The surface this binder covers is a broad, mostly greasy face built from three helical stretches of the target, with a few charged and polar groups around the oily middle. The target is a CHAT domain-containing protein from Actinomycetes, and the binder is a 63-residue minibinder. Every pose and every ranking here came from a structure prediction model; nobody has tested the binding at the bench.

Target: MATNGIYCLEGEWDADLRKRQSVQPVLQMLESLGMIKFIHRDVATREELEHYLARWERSTYDDYQVLYLATHGDRSTISWSSHNSMTLDGLADALGDTAQGCYVYLGGCSVLASEEDASRFVRKTGAAALCGYRKDVDWIEGAAFELIMLDALANHTGRPKTLFISLMKRHSQLAALYEFVLVTKAEVFSSKK
Starting design: MSEADREFARRVEAKIAEHPELFEGLSPEDRYLIAAADIVLEDGDDETLELAVRHVKRVRGLD

Computed backbone of the complex, before any changes:
């Protein structure tokens, strides 16, 4: 069974419902290219987020080993709608052990500014790695690196350290622009240290 | 090659030209993938998505 699945939960980027900005077309493009498969759900309320985190069941979706949270973020907090936000600690509590051995990718700006908070998240969840950024990411330039990250996370076999080394070897300029960070139980890997 | 194909290629080239530092050192295949995805992210209707997929497949030899 192919294990290149991405489980994506996407927040509301804009309070104006007429705006259509979404990561889903990019996921569709990658799927049409044969690079990934994906599940995508929009979330607006806390109950919706928690529902779909719980629905990411290991016995059913073991081929979807990347959780991609496409939300706003800042300083150890994700914000998926104008009235809903959660700390990394809160996210770890909501996940429980569902992310054990999986990759968690936070696409929001500067969510991983605190190494301590990120390390605690990995210890609490048992995730193979938590990935994200220390700096604010321009939407257009960030989209470029997110494509590279989504392909790499979905298709990587082996240890998270090997993934990080490969990304730095191939894409160091893009990774450095946003201060890409990959956090494992044992170590924090940063594109700029 | 259709007029829609030529117009999409021009959009891709324009996007790459707008961000020369971003694309410096990247392969032509990666430049197309990134620029096409950026276009799809901004306003990806079904026609634009189909054009983007077709162009990236061509550049990567998947067609």
């Amino acid at each position: 069974m192919a294990t290149n699945g991405i489980y994506c939960l996407e927040g509301e980027w804009d309070a104006d419902l007429r705006k259509r900005q979404s990561v889903q077309p990019v996921l569709q493009m990658l799927e049409s290219l044969g690079m990934i498969k994906f599940i995508h759900r929009d979330v607006a309320t806390r109950e919706e987020l928690e529902h779909y985190l719980a629905r990411w069941e290991r016995s059913t979706y073991d081929d979807y080993q990347v959780l991609y949270l496409a939300t706003h973020g800042d300083r150890s907090t994700i914000s998926w709608s104008s009235h809903n936000s959660m700390t990394l600690d809160g996210l770890a509590d909501a996940l429980g052990d569902t992310a054990q051995g999986c990759y968690v990718y936070l696409g929001g700006c500067s969510v991983l500014a605190s190494e301590e908070d990120a390390s605690r998240f990995v210890r609490k969840t048992g995730a193979a790695a938590l990935c994200g950024y220390r700096k604010d990411v321009d939407w257009i330039e960030g989209a470029a690196f997110e494509l590279i990250m989504l392909d790499a996370l979905a298709n990587h076999t082996g240890r998270p350290k090997t993934l990080f080394i490969s990304l730095m070897k191939r894409h160091s300029q893009l990774a450095a622009l946003y201060e890409f960070v990959l956090v494992t139980k044992a170590e924090v890997f940063s594109s700029k240290k | 090659m259709s007029e829609a194909d030529r117009e999409f290629a021009r959009r891709v080239e324009a996007k790459i030209a707008e961000h020369p530092e971003l694309f410096e050192g990247l392969s032509p295949e990666d430049r197309y993938l990134i620029a096409a995805a950026d276009i799809v992210l901004e306003d990806g209707d079904d026609e634009t998505l189909e054009l983007a997929v077709r162009h990236v497949k061509r550049v990567r030899g998947l067609d």

On the target, the first stretch offered V23, P25, V26, M29 and L33, the second ran from W139 to I148 with E141 among its oily residues, and the third carried R170, H171, Q173 and L174. The starting binder laid helix 2 across the first two stretches, with L41 against V26, W139 and A143. Helix 3 covered M29 and L33, while the loop residues L22 and L26 rested on L174.

We began in helix 2 with I34L, swapping one oily side chain for another of the same size. This mutant was predicted to rank higher, and it became the working design. I34 had touched only the target's A144; L34 reached A144, L147 and I148. Leucine's different branching probably let it spread over more of that oily patch.

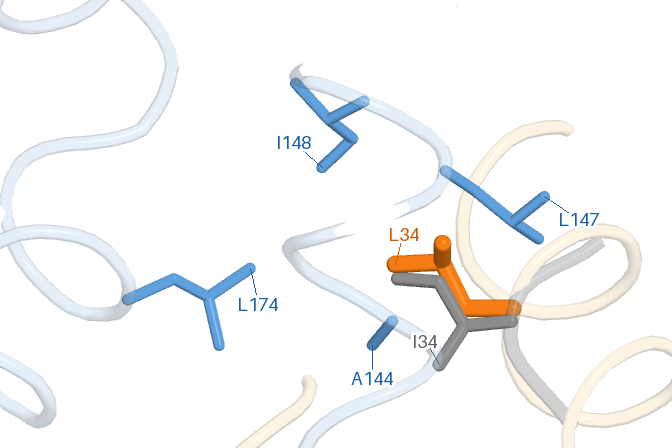
Close-up of I34L, with the old side chain in gray, the new one orange, and the target's A144, L147, I148 and L174 in blue. Throughout, dashed lines are the polar contacts of just the one model drawn; the text counts only contacts that most of the models share.

Next came D30S, at the start of helix 2, which removed a negative charge beside the target's R170 and H171. It ranked lower in the predictions, so the mutation was dropped. D30 had made only slight contact with H171, and S30 held no lasting contact at all. Elsewhere, the binder's L22 came off L174, although its L33 picked up M35. Losing an acid next to basic residues is a likely part of the cost.

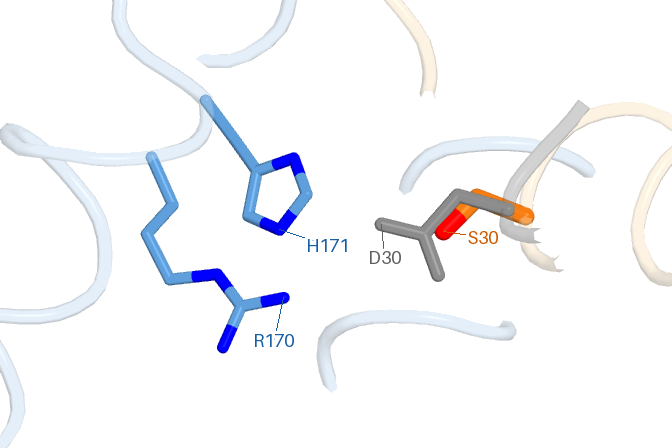
Close-up of D30S beside the target's R170 and H171.

The third mutant carried L33F, a larger, aromatic side chain in helix 2. It was predicted to rank far lower, and the working design stayed put. The binder's L33 had sat against the target's L147; with F33 the model no longer gave a pose it trusted, so there were no new contacts to read. The extra bulk may simply not have fitted.

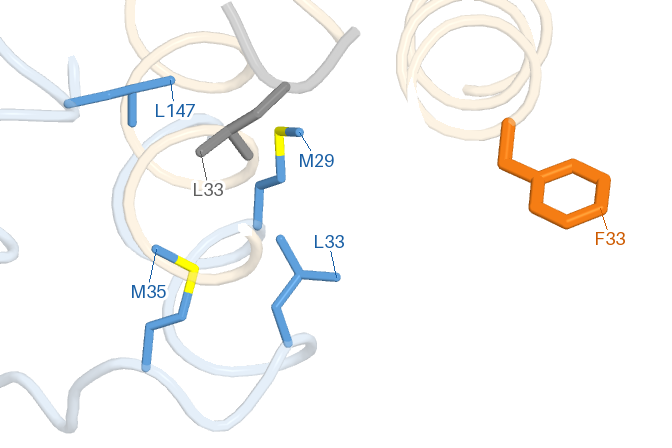
Close-up of L33F, laid onto the earlier design's pose, with the target's M29, L33, M35 and L147.

L22F made a similar swap in the loop before helix 2. This mutant ranked lower in the predictions and was set aside. Before and after, residue 22 rested on the target's L174, so the contacts do not explain the drop. All we can say is that a bigger ring brought no new partner here.

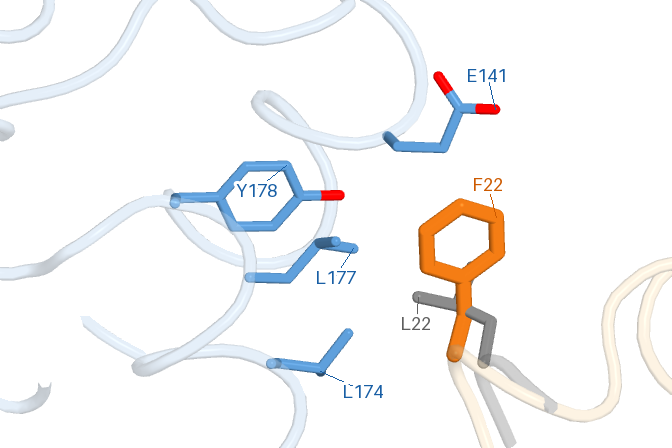
Close-up of L22F near the target's E141, L174, L177 and Y178.

We then returned to position 33 with L33I, which kept the size and oiliness and changed only the branching. Even so, the predicted ranking fell far lower, and the mutation was not kept. The contact with the target's L147 could no longer be traced, because the predicted complex lost its confident arrangement. Taken with L33F, this suggests that the position depends on leucine's particular shape, and not on oiliness alone.

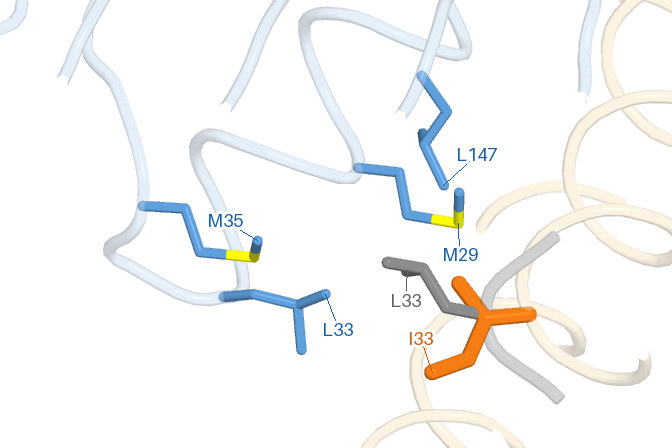
Close-up of L33I with the target's M29, L33, M35 and L147.

L41Y put a large ring with a polar hydroxyl into the middle of helix 2. It, too, was predicted to rank far lower, and the working design was unchanged. L41 had been packed against the target's V26 and A143, and no reliable placement came back for Y41. A plausible reading is that tyrosine was too big, or too polar, for a site lined with oily residues.

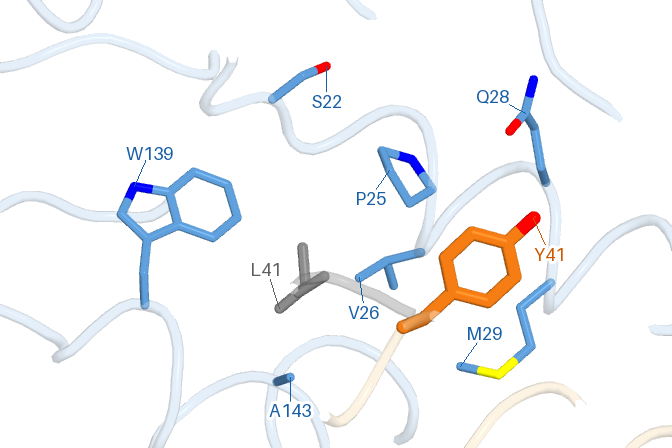
Close-up of L41Y with the target's S22, P25, V26, Q28, M29, W139 and A143.

The next mutation, D46P, lay near the start of helix 3, away from the target. This mutant ranked higher in the predictions and replaced the working design. Neither D46 nor P46 kept any steady contact with the target; the one gain was at a distance, where the binder's L33 now touched M35. Proline is often well tolerated in the first turn of a helix and can stiffen it, which may have helped, but the contacts do not prove it.

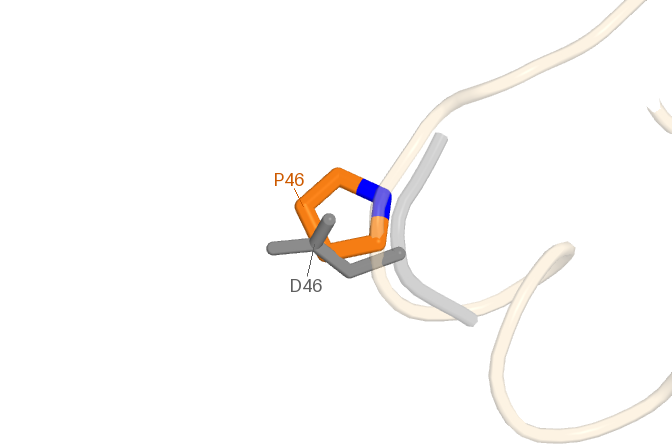
Close-up of D46P, with no target residue near enough to be drawn.

A37V added just two carbons to a small residue in helix 2. The predicted ranking nonetheless dropped far lower, and A37 was retained. The alanine had lain against the target's L147; with valine, the model lost confidence in how the two proteins fit together. Space at this point is probably tight.

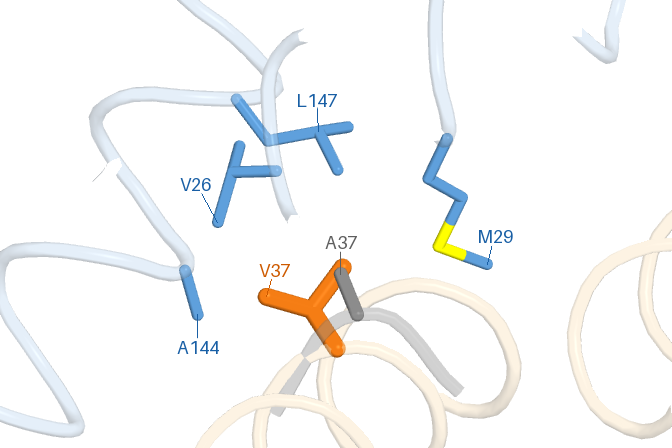
Close-up of A37V with the target's V26, M29, A144 and L147.

One mutant then changed four residues together: E42Y in helix 2, with L49F, A52M and V53T in helix 3. As a set they were predicted to rank far lower, and none was carried forward. L49 had covered the target's Q28 and M29, V53 had covered M29 and S32, A52 had only grazed M29, and E42 had no steady contact. No trustworthy pose emerged, and since the four were made at once, the blame cannot be assigned.

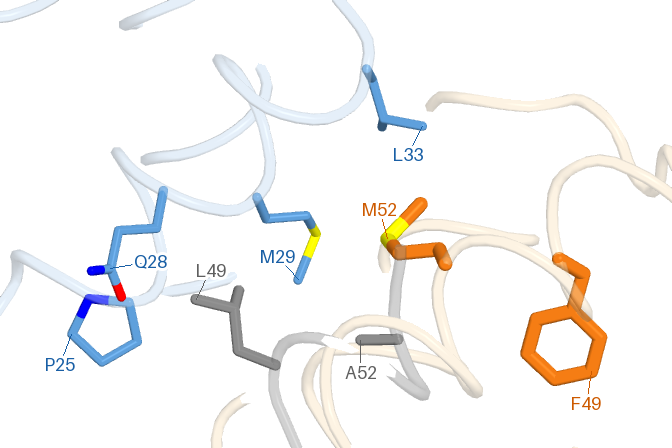
Close-up of A52M and L49F with the target's P25, Q28, M29 and L33.

V40Y placed a large aromatic residue in helix 2, over the first stretch of the target. It ranked far lower in the predictions, so V40 remained. Here there was a pose to inspect: V40 had touched P25 and V26, whereas Y40 touched P25 and M29. Around it, the binder's L26, A37 and L41 found new contacts, but L33 lost M35, L49 lost Q28 and V53 lost M29. The bulky ring seems to have disturbed its neighbors' packing.

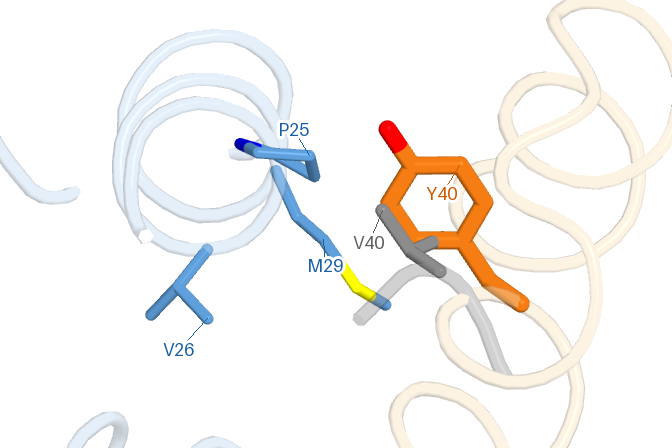
Close-up of V40Y with the target's P25, V26 and M29.

Back at position 30, D30E kept the negative charge and lengthened the side chain. The mutant was predicted to rank lower, and the working design held. Both D30 and E30 formed a salt bridge with the target's R170, so the listed contact survived intact. Charge alone evidently did not settle the ranking; the extra length may have been a poorer fit.

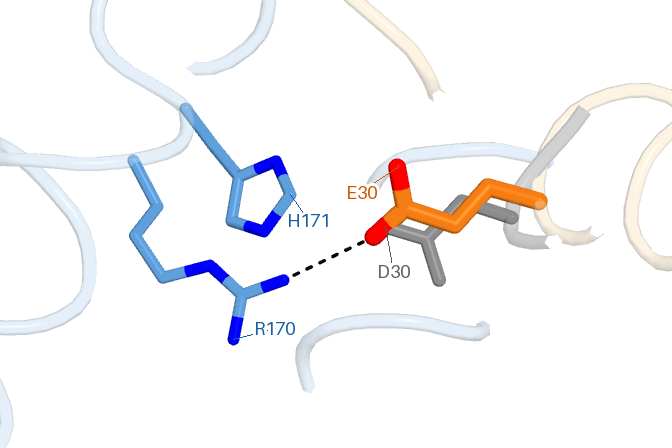
Close-up of D30E with the target's R170 and H171.

L33P tried a third replacement at position 33, this time proline within helix 2. Its predicted ranking was far lower, and it was rejected. The binder's L33 had been touching M35 and L147, and the model offered no dependable pose for P33. Proline lacks the backbone hydrogen that helices use for bonding, so it may well have upset the helix as well as removing the leucine.

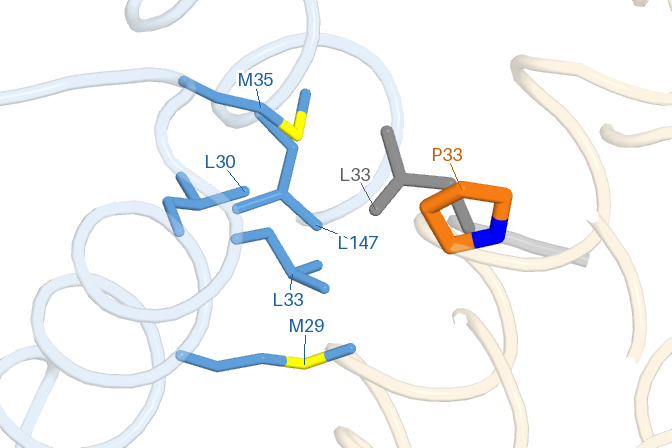
Close-up of L33P with the target's M29, L30, L33, M35 and L147.

With D38M, an acid in helix 2 gave way to a long, flexible, uncharged side chain. This mutant was predicted to rank higher and became the new working design. D38 had only brushed I140 and A143; M38 settled against I140 and E141. The binder's H19 also gained a hydrogen bond to E141, and A37 reached V26 and A144, while L34 let go of L147. Replacing an acid close to the target's own acid, E141, with an oily chain plausibly suited this spot.

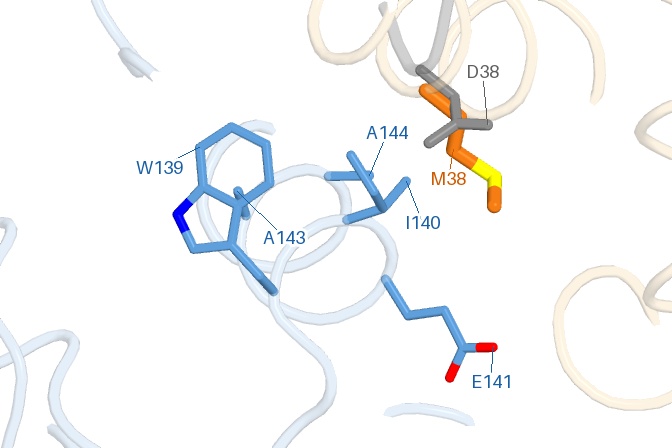
Close-up of D38M with the target's W139, I140, E141, A143 and A144.

The same position was then changed again, by M38P. The prediction ranked it far lower, and M38 stayed. Its contacts with I140 and E141 gave way to a complex the model could not place with confidence. As at position 33, proline inside this helix probably disrupted its regular bonding.

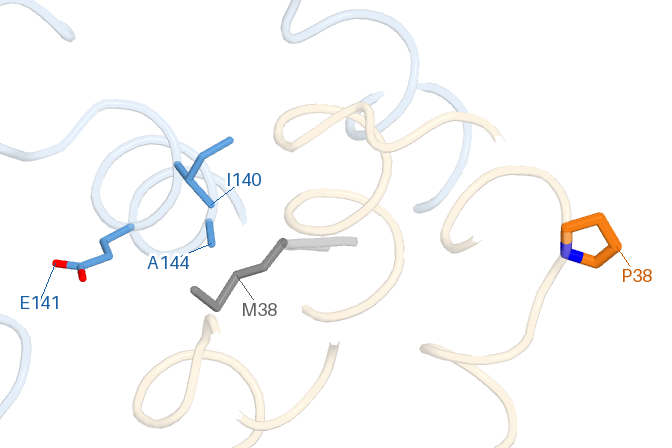
Close-up of M38P, laid onto the earlier design's pose, with the target's I140, E141 and A144.

L41N exchanged the central leucine for a smaller, polar side chain. It was predicted to rank far lower, and the mutation was discarded. L41 had by then been touching V26, W139, I140, A143 and A144; N41 kept only W139 and A143, and A37 lost A144. A polar group makes a poor substitute for an oily one in such surroundings, which is the likely reason.

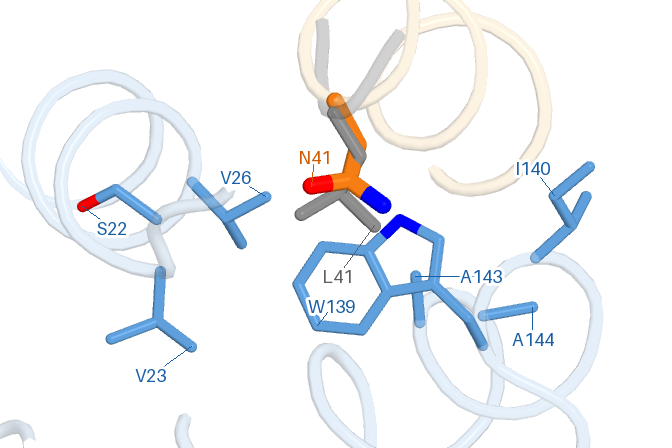
Close-up of L41N with the target's S22, V23, V26, W139, I140, A143 and A144.

Another mutant combined E21L, L22F and E24M in the loop with V56I in helix 3. Together they ranked higher in the predictions, and all four entered the working design. E21 had placed its negative charge near the target's E141, and L21 removed it without making a steady contact. F22 touched E141, A144, F145 and L174, where L22 had reached only E141 and L174. M24 held Q173 more loosely than E24 had, and I56 stayed on the target's L33 as V56 had. A37 and L41 gave up some contacts. Easing the charge clash is one reasonable explanation, but the four effects cannot be separated, and L22F alone had ranked lower in an earlier background.

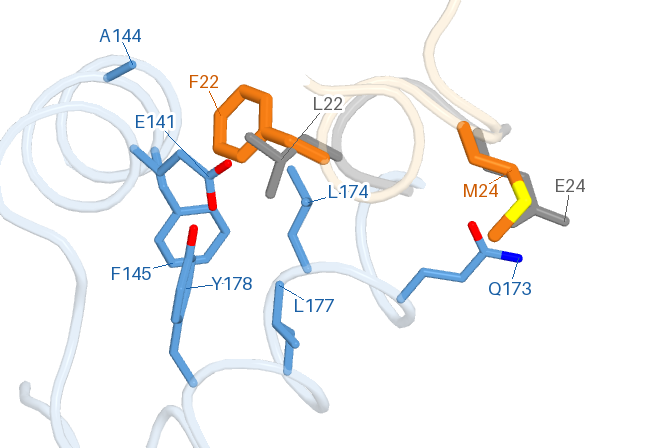
Close-up of L22F and E24M with the target's E141, A144, F145, Q173, L174, L177 and Y178.

That last mutant was the best of the series, predicted to rank far higher than the starting design, with a confident interface.

Final design: MSEADREFARRVEAKIAEHPLFFMGLSPEDRYLLAAAMIVLEDGDPETLELAVRHIKRVRGLD

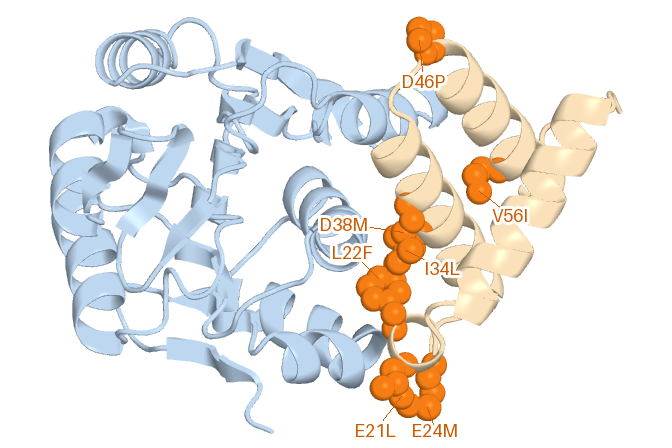
The whole final complex, target in pale blue and binder in pale orange, with the side chains that differ from the start shown as orange spheres.

So what does this target want from a binder? The predictions favor an oily helix 2 matched closely in shape. L33 and L41 should stay leucine: every replacement tried at either one ranked far lower. L34 did better than isoleucine, A37 should stay small, and V40 was preferred to tyrosine. At position 38, methionine beside I140 and E141 was favored over both aspartate and proline.

At the edge, D30 suits R170, and neither losing its charge nor lengthening it helped. In the loop, fewer acids near E141 and an aromatic at position 22 look promising, but only as part of a combined change. L49 and V53 cover M29 from helix 3; their one test was also a combined one, so caution is the most it supports. Avoid proline within helix 2, though P46 near the start of helix 3 was welcome, and avoid bulk or polarity where the helix meets the oily center.